Changing a minibinder against an AraC family regulator

The target is an AraC family transcriptional regulator from Clostridiaceae, possibly a single domain of it: MLKTARKMNQAINQERDMTTRQVIQQAKQYIMDNYQNPDLSVEMICRHLHMSPAYFSTMFKKETGQAYIAYLTEIRLNKAVELLNKTDDKTYVIASKVGYQEQNYFSYVFKKKFGVSPTKFRGAR

The starting binder has 64 residues: QKEEARRKFLEAMEAAKENPENYPAFLEAFIELMEVTDPLAAFEIHDEFNRMRRYVREKLRRNQ

Folding the sequences together gives this model.
Amino acid sequence: MLKTARKMNQAINQERDMTTRQVIQQAKQYIMDNYQNPDLSVEMICRHLHMSPAYFSTMFKKETGQAYIAYLTEIRLNKAVELLNKTDDKTYVIASKVGYQEQNYFSYVFKKKFGVSPTKFRGAR
Amino acid sequence: QKEEARRKFLEAMEAAKENPENYPAFLEAFIELMEVTDPLAAFEIHDEFNRMRRYVREKLRRNQ
């Protein structure tokens, strides 16, 4: 009786974890499809996925190893590096293309990740 | 530290609502709050900032 109840709980937990993983994979795809939108928000994602924001934040970190803000920032900044390498676009143009409407905030998060400003990053190659 | 940074953020947000010329100070307060906010909770501050950014742009458009 006790072993059967434990086995049932384990099966229920595994199915719940797989469903959560599937929903978080949908969230990752939604973020990849929408990172250029400066208004992308947890509210938009949660409306799309029918989740509460608090639950989303916790489960996203659990399944991906990263907080949502860190994940989104990483996507945007990796695209920014690509644009810095492939184009002569000015910093504010690159910021806009990767989803930042505030150049100062873009430069701040870029420098936090790479240790140098976008301009110095391009010059230092 | 977090509580003081959040209070300053909320004050700067109200000031920018009343006068859009205060928007640069609001941006600085946002950055400072993000520095001290737990990454798991940081989305709330980011979303609130974006809502206020949209409000300020709307207000400037209407007051032209």

At the site, binder helix 2 lies against target Glu102, Tyr105 and Tyr108. Binder helix 3 sets Phe43 among target Val42, Pro53, Ser57, Tyr68 and Ile69, and pairs arginines with target Asp39. All structures and outcomes here are computed predictions, untested by experiment.

Each variant is compared with the parent sequence, the best design so far. Changed residues always belong to the binder.

1. Q: With methionine in place of Phe43 and tyrosine in place of Arg57, is the variant a tighter or looser binder?
A: Much looser, by prediction. Phe43 occupies a largely nonpolar patch, while Arg57 only grazes target Gln101. The variant cannot be placed reliably on the target. Losing the ring at 43 may matter, but the two effects cannot be separated.

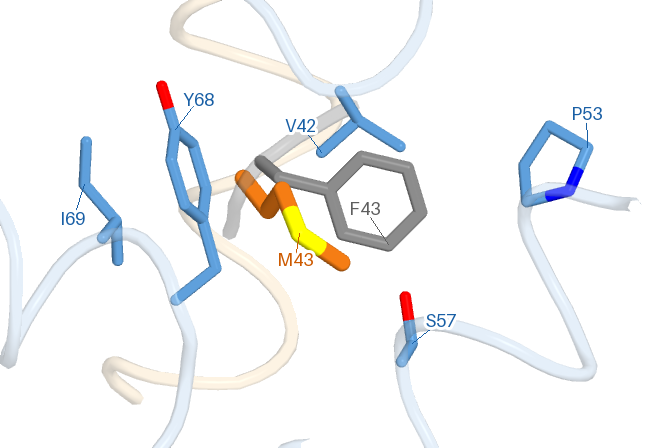
Methionine (orange) in place of Phe43 (gray), with target Val42, Pro53, Ser57, Tyr68 and Ile69 (blue). The close-ups each come from a single predicted structure, whose polar contacts are dashed; the discussion ignores those that don't recur across predictions.

2. Q: What happens to binding with aspartate in place of Asn19 and tryptophan in place of Phe43?
A: It likely rises greatly, and both changes are kept. Tryptophan retains packing with target Val42, Pro53 and Ser57, gives up Tyr68 and Ile69, and hydrogen-bonds to Ser57, which phenylalanine's side chain cannot do. Binder Asp47, Asn50 and Arg53 gain hydrogen bonds to the target backbone. Loop position 19 makes no lasting contact, so tryptophan is the likelier cause, though unproven.

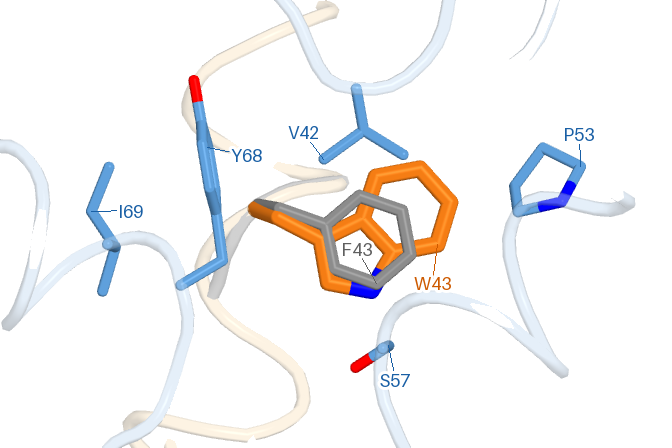
Tryptophan in place of Phe43, with target Val42, Pro53 and Ser57.

3. Q: Imagine the parent sequence with methionine in place of Phe30. How would affinity compare?
A: Lower affinity is predicted. Both side chains touch target Tyr105 from helix 2, and new contacts appear elsewhere. Perhaps a rigid ring suits that tyrosine better than a flexible chain.

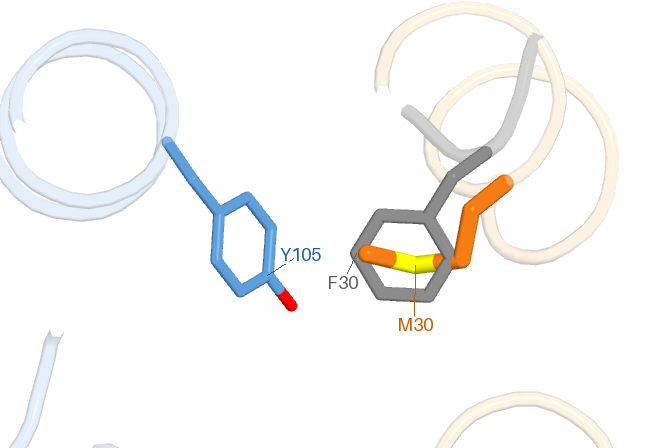
Methionine in place of Phe30, with target Tyr105.

4. Q: Is binding tighter or looser with asparagine in place of Asp47?
A: Much looser, as modelled. Asp47, in helix 3, rests against target Ser41 and Val42 and hydrogen-bonds to the backbone of Val42 and Glu43. Asparagine bonds only to Glu43, and binder Asn50 and Arg51 lose polar contacts. A carboxylate probably accepts bonds from these backbone NH groups better than a neutral amide.

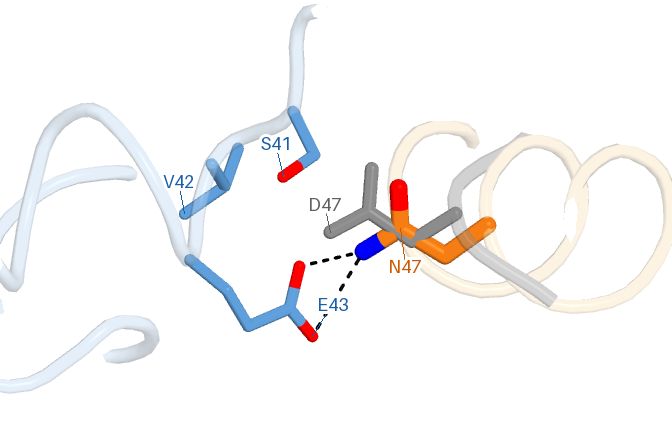
Asparagine in place of Asp47, with target Ser41, Val42 and Glu43.

5. Q: What happens to binding with phenylalanine in place of Arg54?
A: It likely stays put, and the parent sequence stands. Helix 3 loses a salt bridge to target Asp39, but binder Arg53 and Arg57 gain hydrogen bonds to target Gln101, which may compensate.

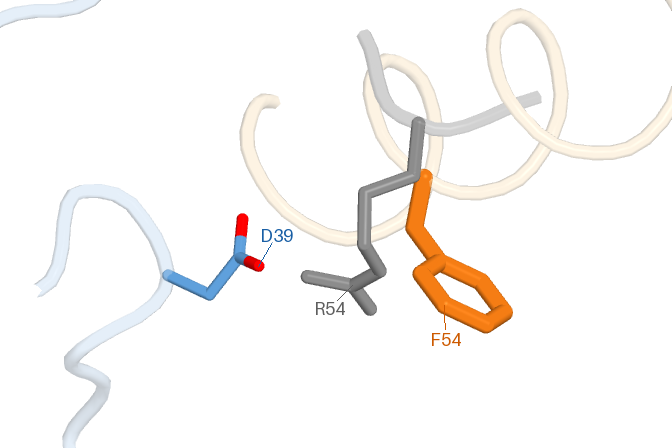
Phenylalanine in place of Arg54, with target Asp39.

6. Q: Imagine arginine in place of Phe49. How would affinity compare?
A: Much lower affinity is expected. Phe49, in helix 3, lies against target Glu102. Although arginine could in principle pair with glutamate, no dependable bound arrangement emerges. The position may need nonpolar bulk.

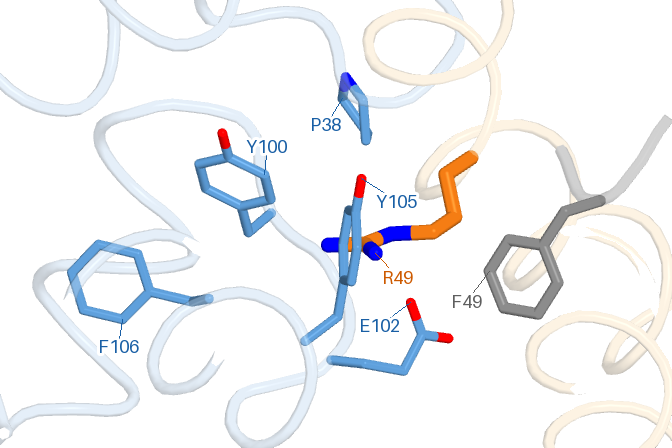
Arginine in place of Phe49, overlaid on the parent's pose, with target Tyr100, Glu102, Tyr105 and Phe106.

7. Q: Is the variant with glycine in place of Ala42 tighter or looser?
A: Much looser, by prediction. Ala42 merely brushes target Ile69, yet the variant has no convincing placement. So slight a contact explains little; glycine may destabilize helix 3.

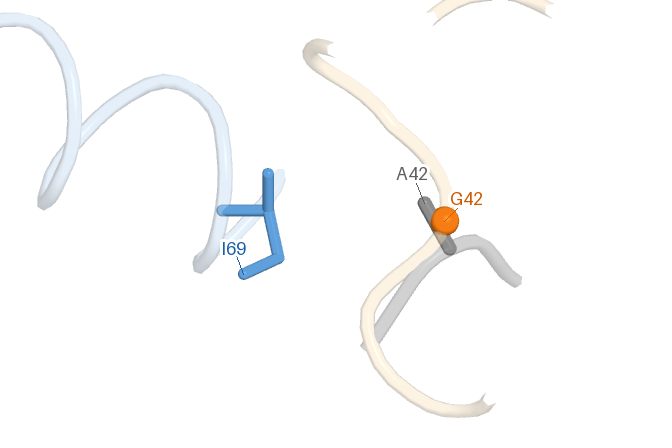
Glycine in place of Ala42, with target Ile69.

8. Q: What happens to binding with glutamate in place of Ala41?
A: It likely goes up, and the change is kept. Neither residue at this helix 3 position touches the target consistently, so contacts do not explain the gain.

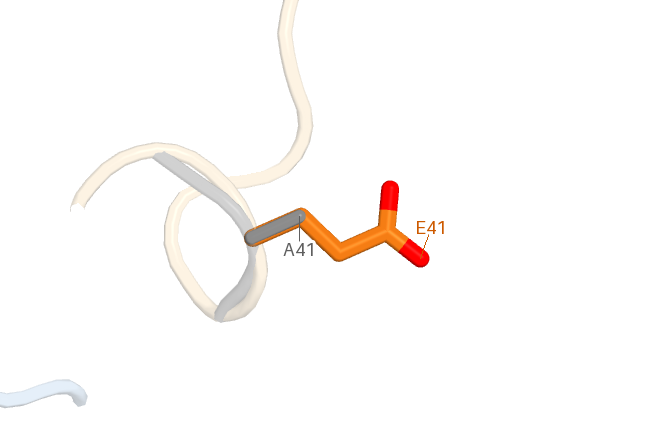
Glutamate in place of Ala41, with no target residue near enough to show.

9. Q: Suppose the only change is tyrosine in place of Trp43. How would affinity compare?
A: Predicted affinity is lower. Tyrosine keeps the packing and adds target Tyr68, but loses the hydrogen bond to target Ser57. Binder Asp47 also loses contacts with target Val42 and Glu43, suggesting that tryptophan helps seat the helix.

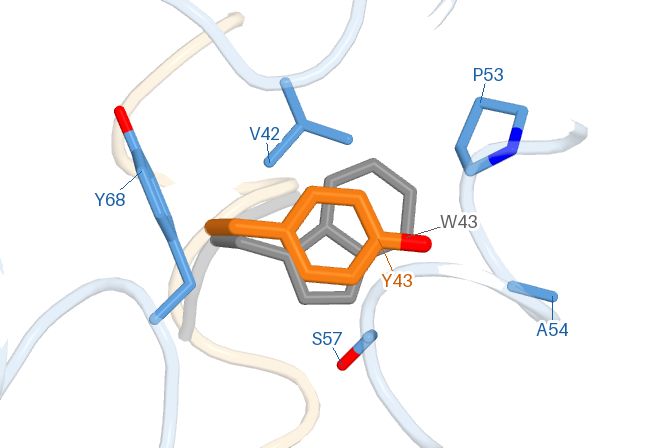
Tyrosine in place of Trp43, with target Val42, Pro53, Ser57 and Tyr68.

10. Q: Is binding tighter or looser with glycine in place of Ala12?
A: Neither; computed affinity roughly matches the parent sequence, which stays. This helix 1 position has no stable target contact before or after, which may explain its tolerance.

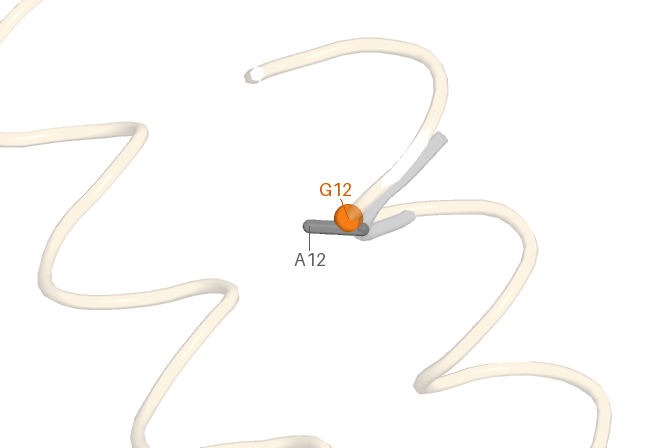
Glycine in place of Ala12, with no target residue near enough to show.

11. Q: What happens to binding with tryptophan in place of Arg53?
A: It likely goes down. From helix 3, Arg53 forms salt bridges with target Asp39 and Glu102 and hydrogen-bonds to the backbone of target Pro38. Tryptophan only leans on target Gln101 and Glu102, and binder Tyr23 and Asp47 lose hydrogen bonds. This acidic patch appears to prefer a positive charge.

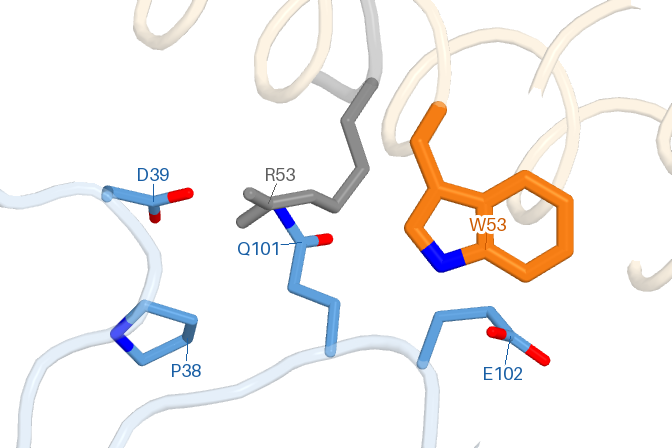
Tryptophan in place of Arg53, with target Pro38, Asp39, Gln101 and Glu102.

12. Q: Imagine arginine in place of His46 and glutamine in place of Arg51. How would affinity compare?
A: Much lower affinity is predicted. In the parent's helix 3, His46 touches target Ile69 and Arg51 forms a salt bridge with target Glu43. The variant yields no trustworthy complex. Crowding at 46, lost charge pairing at 51, or both could be responsible.

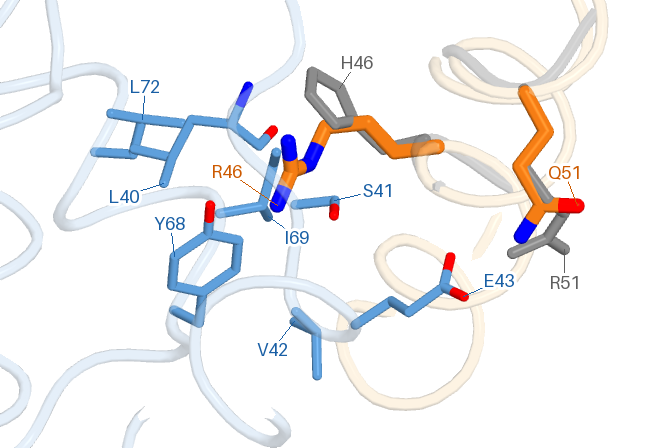
Arginine in place of His46 and glutamine in place of Arg51, overlaid on the parent's pose, with target Glu43, Tyr68 and Ile69.

13. Q: Is the variant with leucine in place of Asn50 tighter or looser?
A: Tighter, as modelled, and the change is kept. This helix 3 position trades a hydrogen bond to the backbone of target Leu40 for packing against target Ser41. Leucine favors helices and is easier to bury than asparagine, which may outweigh the lost bond.

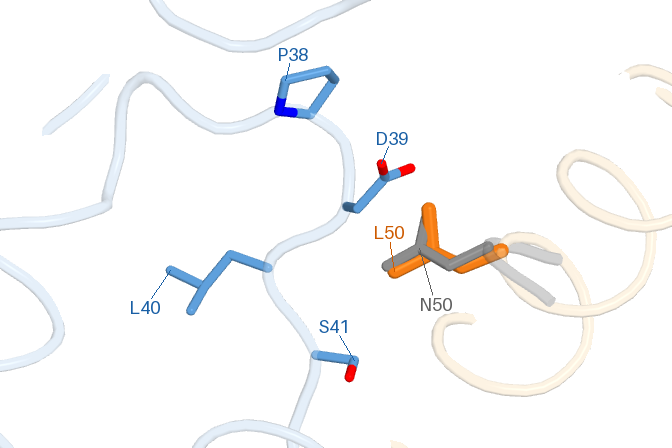
Leucine in place of Asn50, with target Leu40 and Ser41.

14. Q: What happens to binding with glutamine in place of Met34 and valine in place of Phe49?
A: It likely falls sharply. Position 34, in helix 2, exchanges packing with target Ile69 for a hydrogen bond to target Tyr105, while position 49 loses its contact with target Glu102. Lost packing at either position could account for the drop.

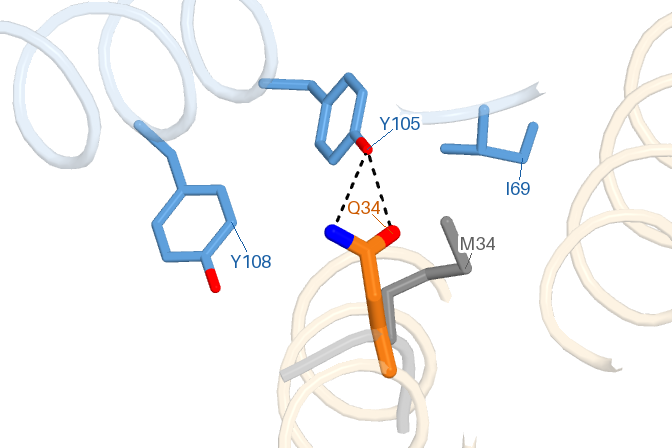
Glutamine in place of Met34, with target Ile69, Tyr105 and Tyr108.

15. Q: Suppose the only change is valine in place of Trp43. How would affinity compare?
A: Lower affinity is expected. Valine touches target Tyr68 and Ile69 instead of Val42, Pro53 and Ser57. Target Ser57 loses its hydrogen bonds to both the tryptophan and the backbone of binder Leu40. Valine seems too short to span the patch.

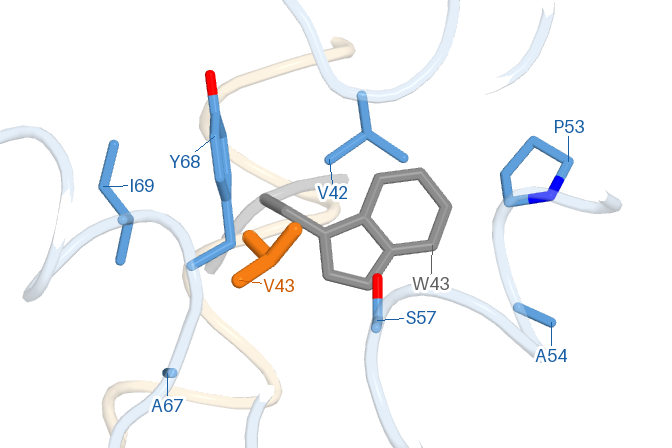
Valine in place of Trp43, with target Val42, Pro53, Ser57, Tyr68 and Ile69.

16. Q: Is binding tighter or looser with alanine in place of Glu35?
A: Neither; predicted affinity is about the same, and the change is not kept. Both residues meet target Tyr108 from helix 2, so the carboxylate appears dispensable.

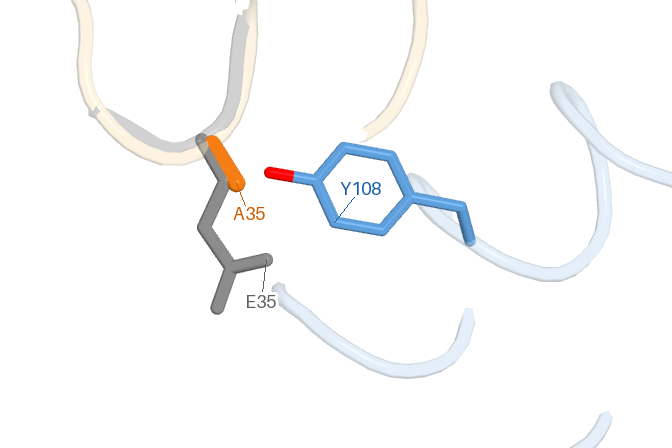
Alanine in place of Glu35, with target Tyr108.

The best design is variant 13, carrying Asp19, Glu41, Trp43 and Leu50, and it is predicted to bind much better than the start: QKEEARRKFLEAMEAAKEDPENYPAFLEAFIELMEVTDPLEAWEIHDEFLRMRRYVREKLRRNQ

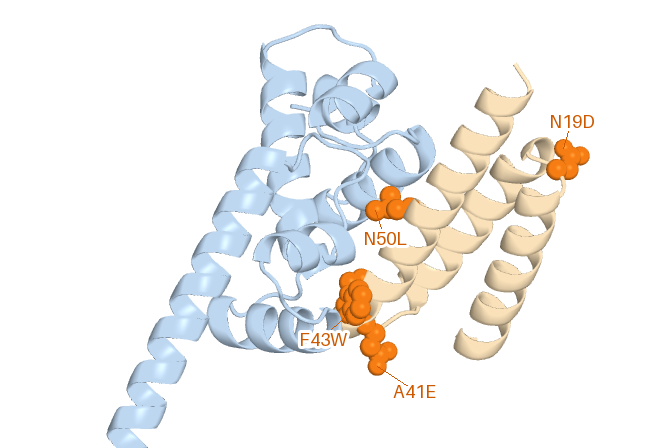
The final complex, with the target pale blue, the binder pale orange and side chains that differ from the start as orange spheres.

Against this target, the predictions favor an interface led by binder helix 3. Position 43 does best with tryptophan, a large ring that covers target Val42 and Pro53 and hydrogen-bonds to target Ser57. Binder Asp47 offers a carboxylate to the target backbone at Val42 and Glu43, and binder Arg53 offers positive charge to target Asp39 and Glu102. Nonpolar packing is favored at binder Phe30, Phe49 and Leu50, against target Tyr105, Glu102 and Ser41 respectively. Glutamate is preferred to alanine at binder position 41, for unclear reasons.

Binder positions 12, 35 and 54 tolerate the changes tried. The predictions argue against glycine at 42, asparagine at 47, arginine at 49, tryptophan at 53, methionine at 30 and smaller side chains at 43. Keeping binder Met34, His46, Arg51 and Arg57 is prudent, though each is changed only alongside another residue.